# Nanobody mutations against an HPr family phosphocarrier protein

A leucine on one of the target's helices sat in the middle of this site, with four CDR2 side chains of the starting nanobody gathered around it and a lysine and a glutamate nearby. The target was an HPr family phosphocarrier protein from Gammaproteobacteria. All structures and effects described here came from computation, not from experiment.

Target sequence: MKMETARVTNPQGLHARSAATIVKLATLFESSIELKNGAKVANAKNIMALLLLEASKGTQLTVCTDGIDEAQALAQMIRLIEDNFGETSTPSP

Starting nanobody: QLQLVESGGGLVQAGGSMRLSCAASRNIDDMAVGWHRQAPGKQRELVAKIVDDLEHYADSVKGRFTISRDNTKNTVYLQMNSLKVEDTAVYYCAAHEFFTTERYWGQGTQVTVSS

Backbone model:
């Protein structure tokens, strides 16, 4: 099991579009993936659970991954959160 | 209900190439689709998965295998290059619905890599 934190920086926070993006990324991996906001815990592969996290801008999310590809899952989930759920991209190389 | 049918397996020499196909019985645009494999006496393991344009590979096949999909044909492909004896396994096509968590498996196709 691995875990790391990332801060939600997009203005809308975790909403329907960002939750769907999370689910699509999470389903790439065999590992279980959980997002935590304090006492609230969501399976990252379940869009309704993600919406119930109530993760607004400024929320620090804990990402927990457990499985054969847990390191890759963690790295990609953290990158997605830090990249504002793919809603705004930095200039490419 | 979704049915997945694999094809393209067989015998190949080490260093060779092979392309697997997986035909789906209906549209798979809104699914995570991919390939798993199981060697004799081992647990089934992920080989590759594709979601939209995102690709994920097991470390053991990175740089050698390429997953792709053709949504107009409801088909997923696995191009396997630089094959090794340890790639010998039954290869299974799998699909995962995003929002219902339903998972579907094909019956498998044998890939045998000889030295």
């Amino acid at each position: 099991m691995k875990m790391e934190t990332a801060r939600v920086t997009n203005p809308q926070g975790l909403h329907a579009r960002s939750a769907a993006t999370i689910v699509k990324l999470a389903t790439l991996f065999e590992s279980s993936i959980e997002l935590k906001n304090g006492a609230k815990v969501a399976n990252a592969k379940n869009i309704m659970a993600l919406l119930l996290l109530e993760a607004s801008k400024g929320t620090q999310l804990t990402v927990c991954t457990d499985g054969i590809d847990e390191a890759q899952a963690l790295a990609q989930m953290i990158r997605l959160i830090e990249d504002n759920f793919g809603e705004t991209s930095t200039p490419s190389p | 209900q979704l049915q997945l049918v694999e094809s393209g397996g067989g015998l190949v020499q080490a260093g060779g190439s092979m392309r697997l196909s997986c035909a789906a019985s209906r549209n798979i645009d809104d699914m995570a689709v991919g390939w798993h494999r199981q060697a004799p006496g081992k647990q089934r393991e992920l080989v590759a998965k594709i979601v939209d344009d995102l690709e994920h590979y097991a470390d053991s096949v990175k740089g050698r295998f390429t997953i792709s999909r053709d949504n107009t044909k409801n088909t997923v492909y696995l191009q396997m290059n630089s094959l090794k004896v340890e790639d010998t396994a039954v290869y299974y096509c799998a699909a995962h619905e995003f929002f219902t968590t339903e998972r579907y498996w094909g019956q498998g196709t044998q890939v045998t890599v000889s030295s």

Numbering runs sequentially along each chain, without an antibody scheme, making those target residues Leu28, Lys24 and Glu30. Every mutation was in the nanobody, and each design was built on and compared with the current lead, initially the starting sequence.

## Valine 51 to glutamate, histidine 96 to threonine

For the Glu51/Thr96 variant, predicted affinity fell sharply relative to the current lead. Val51 in CDR2 had packed against target Lys24 and Leu28, and His96 in CDR3 against target Thr27. No reliable pose emerged. A charge beside the leucine was plausibly costly, though this design did not separate the mutations.

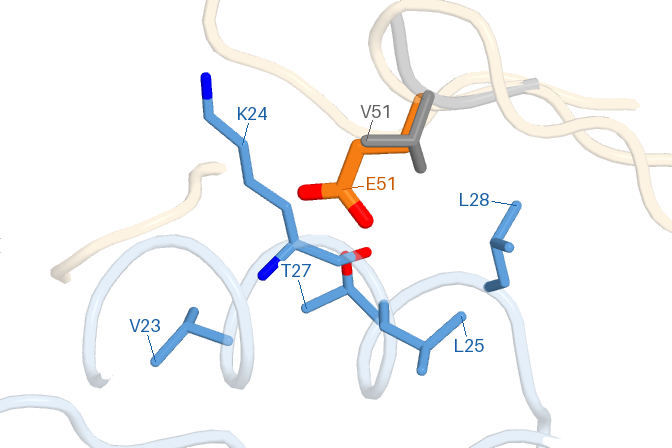
Valine 51 to glutamate, overlaid on the earlier pose, with the old side chain gray, the new one orange and target residues including Lys24 and Leu28 blue. Here and below, any dashes link polar atoms that lie close in one sampled model; the text follows the consensus of the predictions, so the two can differ.

## Valine 51 to leucine

For the Leu51 variant, the computed strength of binding shrank greatly. Leucine kept the hydrophobic character, yet the complex could not be modelled with confidence. The space against target Lys24 and Leu28 may have suited only a short side chain.

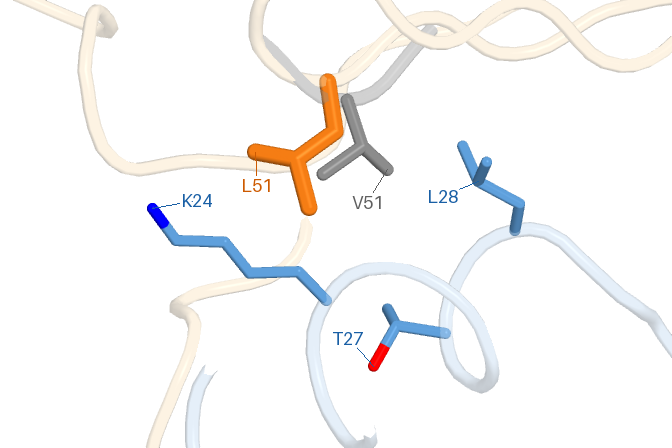
Valine 51 to leucine beside target Lys24, Thr27 and Leu28.

## Valine 51 to tryptophan

With tryptophan at 51, the nanobody's predicted hold on the target loosened drastically. Its placement was again uncertain. If leucine was already too large for valine's spot, an indole ring would hardly have fitted.

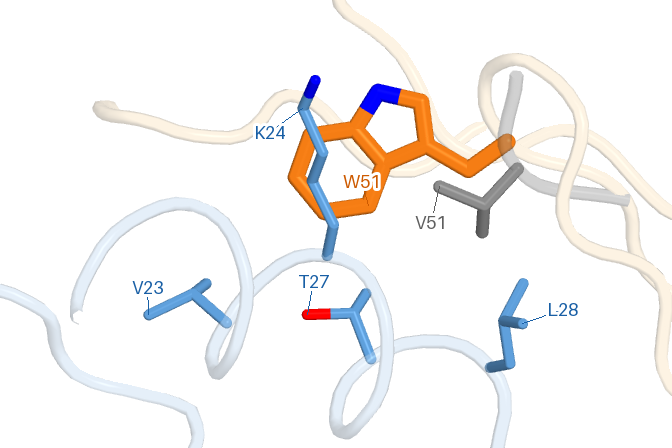
Valine 51 to tryptophan near target Val23, Lys24, Thr27 and Leu28.

## Lysine 49 to histidine, aspartate 52 to threonine, phenylalanine 98 to tyrosine

Consider this triple mutation, which worsened predicted binding severely. Lys49 had formed a salt bridge with target Glu30 and Asp52 another with target Lys24, while Phe98 lay against target Val23, Lys24 and Thr27. There was no dependable pose to inspect, but giving up two charge pairs was a likely burden.

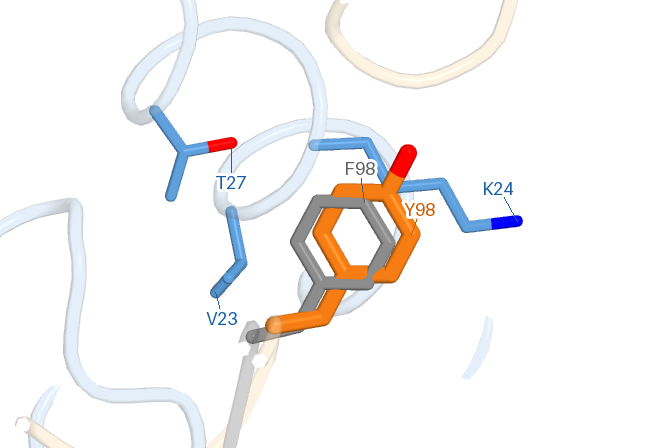
Phenylalanine 98 to tyrosine, overlaid on the earlier pose, with target Val23, Lys24 and Thr27.

## Lysine 49 to histidine, aspartate 52 to tyrosine, phenylalanine 99 to valine

With these three mutations, the modelled complex seemed far more loosely bound. The same two charges were gone, along with the Phe99 ring that had rested on target Ile47. The new contacts could not be established, and no single mutation could be blamed.

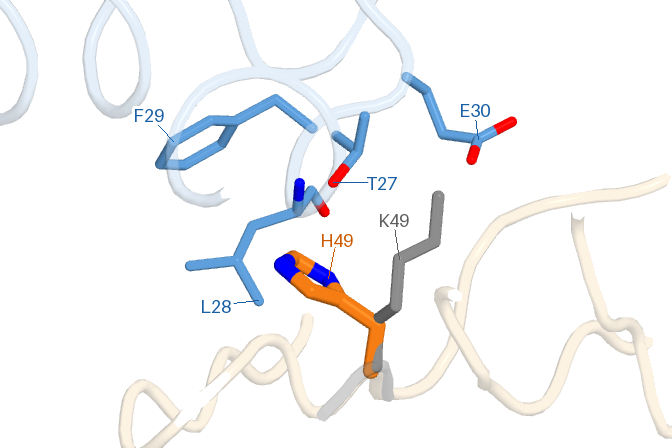
Lysine 49 to histidine, overlaid on the earlier pose, with target Thr27, Leu28 and Glu30.

## Leucine 54 to methionine, histidine 56 to tyrosine

Basically, this pair pushed predicted binding downward. Both original residues had touched target Leu28, and His56 had also packed against target Phe29 and hydrogen-bonded to Asp69. The longer tyrosine may have been unable to keep that bond, although the model was too uncertain to show it.

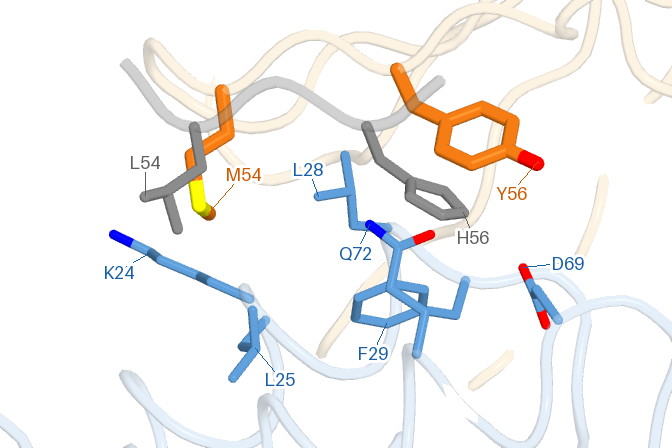
Histidine 56 to tyrosine and leucine 54 to methionine near target Leu28, Phe29 and Asp69.

## Alanine 32 to methionine, valine 51 to serine

For the Met32/Ser51 variant, expected affinity fell steeply, and no convincing pose was found. Ala32 in CDR1 had sat against target Thr27, where methionine may have been crowded. Serine would also have offered target Lys24 and Leu28 less nonpolar surface than valine did.

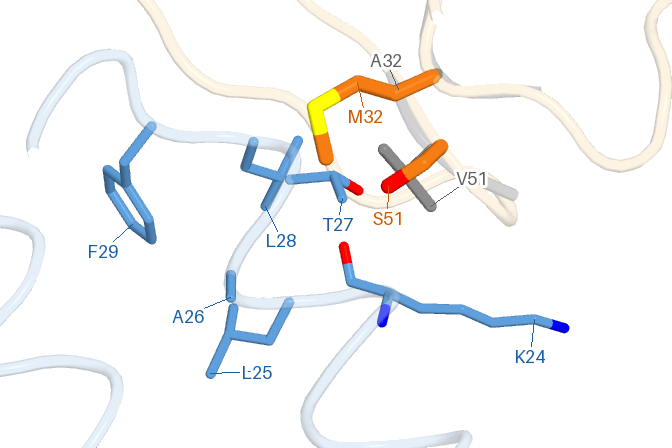
Valine 51 to serine and alanine 32 to methionine, overlaid on the earlier pose, with target Lys24, Thr27 and Leu28.

## Phenylalanine 98 to valine

For the Val98 variant, the predicted strength of binding grew greatly, and it became the current lead. Phenylalanine had contacted target Val23, Lys24 and Thr27, whereas valine touched only Lys24. Elsewhere, Ala32 lost target Thr27, but His96 gained a hydrogen bond to it, Leu54 reached target Leu25, and His56 packed against target Asp69. Removing the bulky ring perhaps let the other loops settle better around the helix.

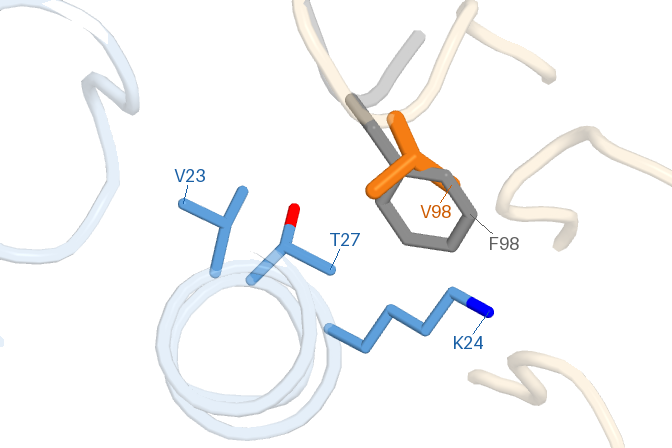
Phenylalanine 98 to valine beside target Val23, Lys24 and Thr27.

## Aspartate 52 to leucine, glutamate 55 to aspartate

With Leu52 and Asp55, the computed hold on the target loosened dramatically, leaving no trustworthy pose. Glu55 had only grazed target Leu28, so the likelier cause was the loss of Asp52's salt bridge to target Lys24, which leucine could not replace.

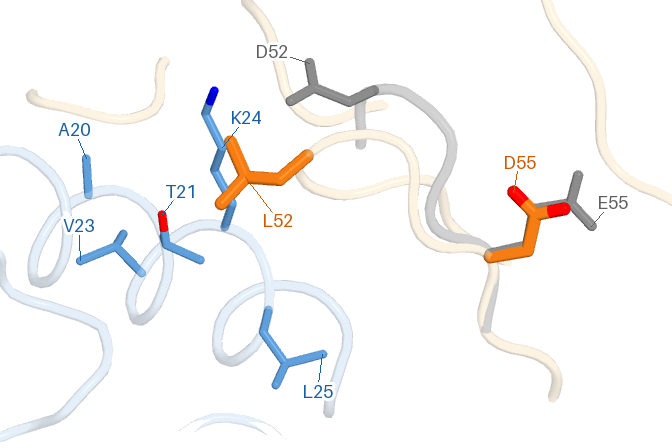
Aspartate 52 to leucine and glutamate 55 to aspartate, overlaid on the earlier pose, with target Thr21, Lys24 and Leu25.

## Glutamate 55 to isoleucine, histidine 96 to threonine, threonine 101 to glutamine

Consider these three mutations, which improved predicted binding and were all carried forward. Thr101 had lacked a steady partner, but the longer Gln101 hydrogen-bonded to target Thr27 and lay against Lys45. Thr96 packed against that same threonine in place of histidine's hydrogen bond, while position 55 still only brushed target Leu28.

Ala32 regained its contact, and the salt bridges from Lys49 and Arg103 to target Glu30, seen at the start, appeared again. Glutamine's reach was an attractive explanation, but the gain belonged to the trio.

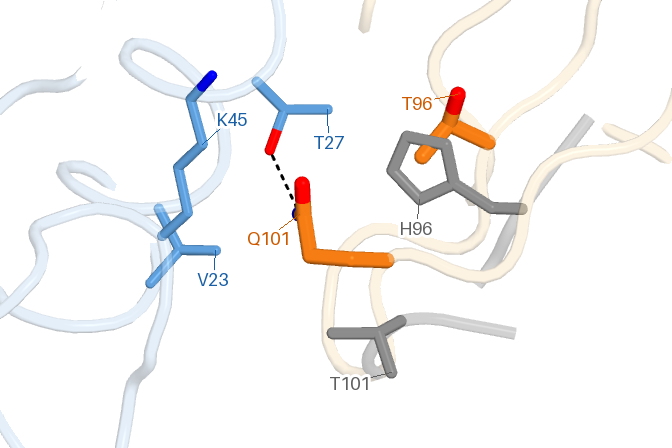
Threonine 101 to glutamine and histidine 96 to threonine near target Val23, Thr27 and Lys45.

## Leucine 54 to lysine

With lysine at 54, the modelled complex seemed about as tightly bound, and the mutation was not kept. Lysine held on to target Leu25 but not Leu28, and Ala32 slipped off target Thr27. Its methylene chain may have stood in for much of leucine's nonpolar surface.

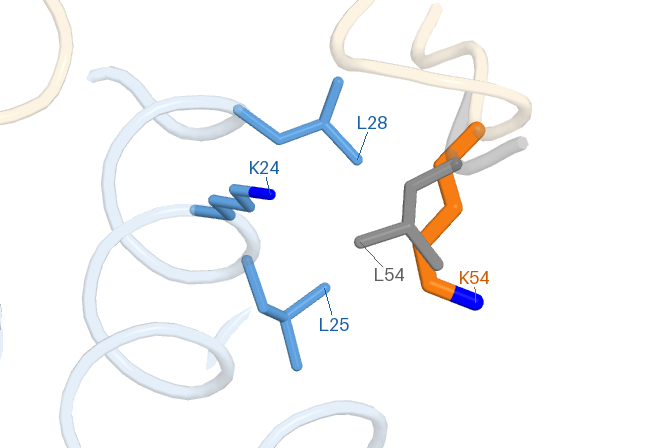
Leucine 54 to lysine beside target Lys24, Leu25 and Leu28.

## Methionine 31 to tyrosine, leucine 54 to methionine

Basically, this pair pushed computed binding upward, and both mutations joined the current lead. Met54 lay against target Lys24 and Leu25, where leucine had touched Leu25 and Leu28, so its flexible chain may have followed the helix better. Position 31 had no steady target contact before or after, though an indirect contribution remained possible.

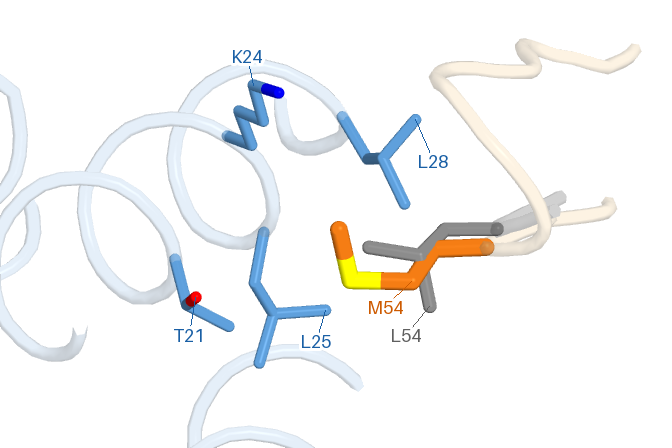
Leucine 54 to methionine with target Thr21, Lys24, Leu25 and Leu28.

## Lysine 49 to leucine

For the Leu49 variant, predicted affinity fell. Leucine preserved the packing against target Leu28 but lost the hydrogen bond to the Thr27 backbone and the salt bridge to Glu30. The nanobody's Arg103 also lost its bridge to that glutamate. This single mutation suggested that lysine's charged tip mattered beyond its hydrocarbon stem.

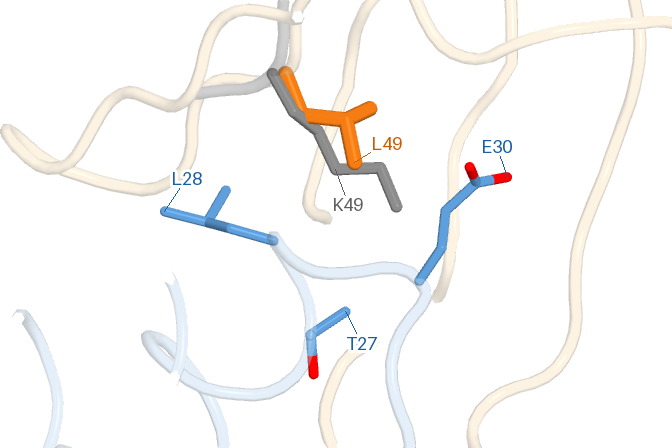
Lysine 49 to leucine beside target Thr27, Leu28 and Glu30.

## Methionine 54 to phenylalanine, histidine 56 to tyrosine, glutamine 101 to valine

For this variant, the expected strength of binding shrank greatly. Phe54 spread across target Thr21, Leu25, Leu28 and Leu80, but Tyr56 touched target Asp69 without histidine's hydrogen bond, and Val101 kept neither of glutamine's contacts. Framework Asp59 also lost a hydrogen bond to target Gln72, and Phe99 left target Ile47. Broader packing apparently could not repay those losses.

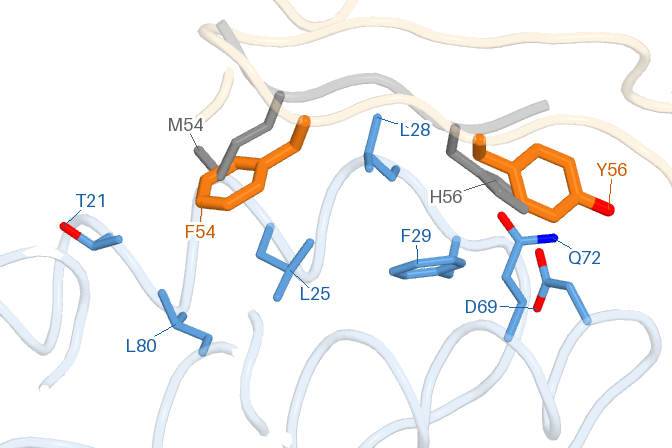
Histidine 56 to tyrosine and methionine 54 to phenylalanine near target Leu25, Leu28, Asp69 and Leu80.

## Alanine 32 to phenylalanine, histidine 56 to lysine

With Phe32 and Lys56, the predicted hold loosened severely, and the nanobody could not be placed reliably. A ring at 32 may have collided with target Thr27, while lysine may have fitted poorly where histidine had nestled among target Leu28, Phe29, Asp69 and Gln72.

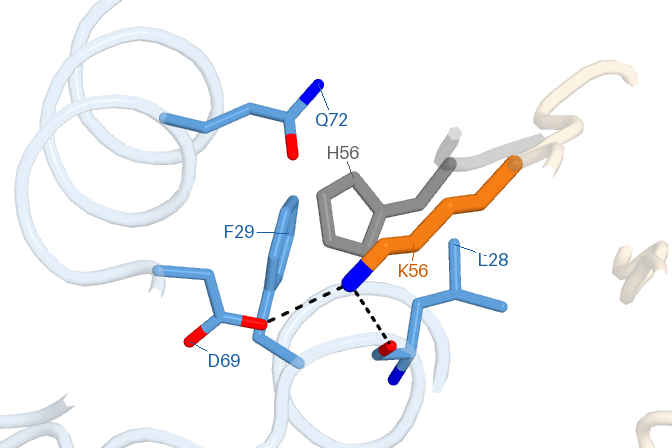
Histidine 56 to lysine with target Leu28, Phe29, Asp69 and Gln72.

## Methionine 54 to leucine, histidine 56 to tyrosine

Consider Leu54 with Tyr56, which worsened modelled binding. Leucine kept methionine's partners and added target Leu28. Tyrosine retained the packing against target Leu28, Phe29 and Gln72 but lacked the hydrogen bond to Asp69. That loss was a plausible cause, although reverting position 54 could also have contributed.

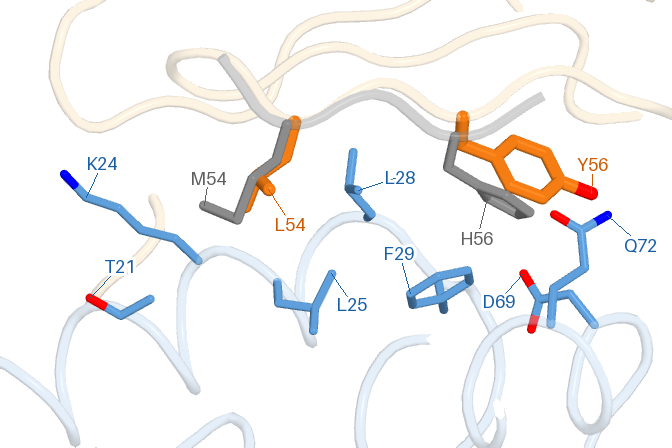
Histidine 56 to tyrosine and methionine 54 to leucine near target Lys24, Leu28, Phe29 and Asp69.

## Tyrosine 57 to glutamine

With glutamine at 57, the predicted complex seemed about as tightly bound, and the current lead stayed. Tyrosine had only skimmed target Gln72 and glutamine made no lasting contact, so there was probably little to lose.

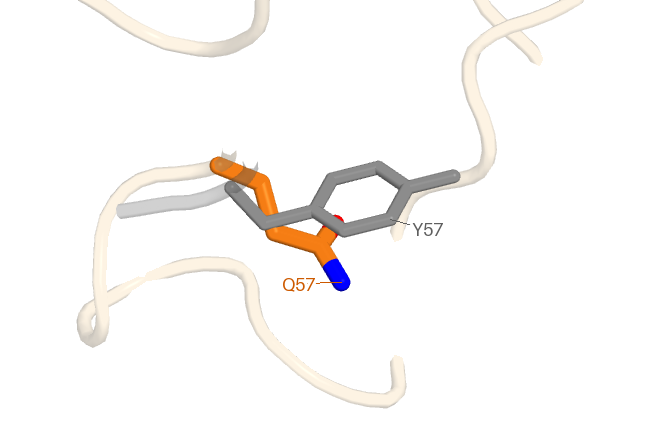
Tyrosine 57 to glutamine, with no target residue close enough to draw.

## Lysine 49 to methionine, isoleucine 50 to leucine, isoleucine 55 to valine

Basically, these mutations pushed predicted binding downward. Positions 50 and 55 stayed at the fringe of target Leu28. Met49 packed against that leucine but, like Leu49, made neither of lysine's polar contacts, and Ala32 lost target Thr27. The missing amino group was again the likeliest explanation.

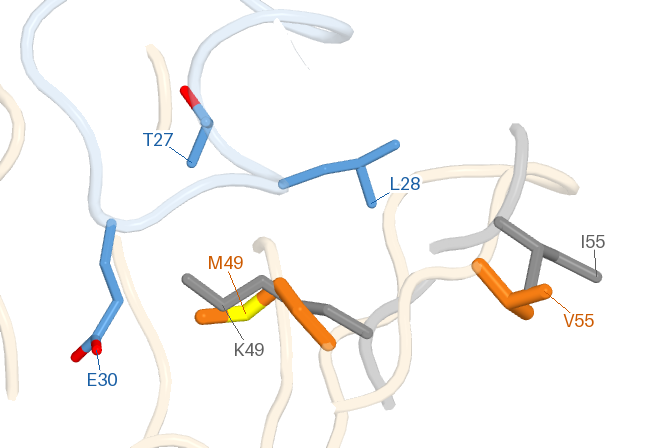
Lysine 49 to methionine and isoleucine 55 to valine with target Thr27, Leu28 and Glu30.

## Methionine 54 to phenylalanine, histidine 56 to tyrosine, glutamine 101 to asparagine

For this variant, computed affinity fell relative to the current lead. Phe54 again packed widely, but the hydrogen bonds from position 56 to target Asp69 and from Asp59 to target Gln72 disappeared. Asn101, one methylene shorter than glutamine, missed target Thr27 and scarcely reached Lys45, suggesting that length mattered as well as the amide.

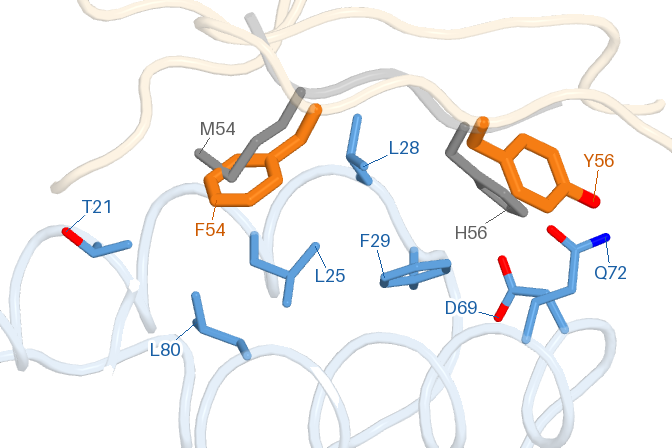
Histidine 56 to tyrosine and methionine 54 to phenylalanine with target Thr21, Leu28, Asp69 and Gln72.

## The overall best design and what this target wanted

The best design combined methionine 31 to tyrosine, leucine 54 to methionine, glutamate 55 to isoleucine, histidine 96 to threonine, phenylalanine 98 to valine and threonine 101 to glutamine. It was predicted to bind far better than the start, with a confidently modelled interface.

Final nanobody: QLQLVESGGGLVQAGGSMRLSCAASRNIDDYAVGWHRQAPGKQRELVAKIVDDMIHYADSVKGRFTISRDNTKNTVYLQMNSLKVEDTAVYYCAATEVFTQERYWGQGTQVTVSS

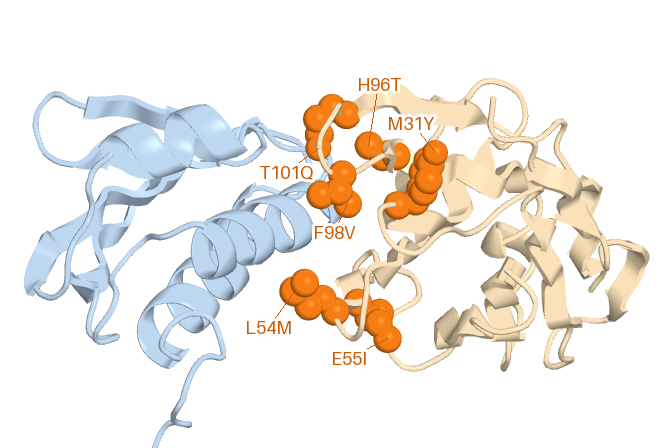
The whole final complex, with the target pale blue, the nanobody pale orange and side chains that differ from the start as orange spheres.

The predictions favored compact packing along the target helix from Lys24 to Leu28. That meant valine at nanobody positions 51 and 98, with Val98 the only improvement traced to a single mutation. Small Ala32 and Thr96 sat against target Thr27, flexible Met54 covered target Lys24 and Leu25, and Phe99 reached target Ala20 and Ile47.

Around that patch, they favored polar partners of matching charge and length: Lys49 and Arg103 for target Glu30, Asp52 for target Lys24, His56 for target Asp69, Asp59 for target Gln72 and Gln101 for target Thr27. Of these, only Lys49 was tested alone.

The predictions argued against enlarging Val51, placing phenylalanine at 98 or removing the charge at 49. Designs that enlarged Ala32 or replaced Asp52 or His56 also fared worse, though always alongside other mutations. Extra hydrophobic contact was not favored when it came with the loss of the surrounding hydrogen bonds.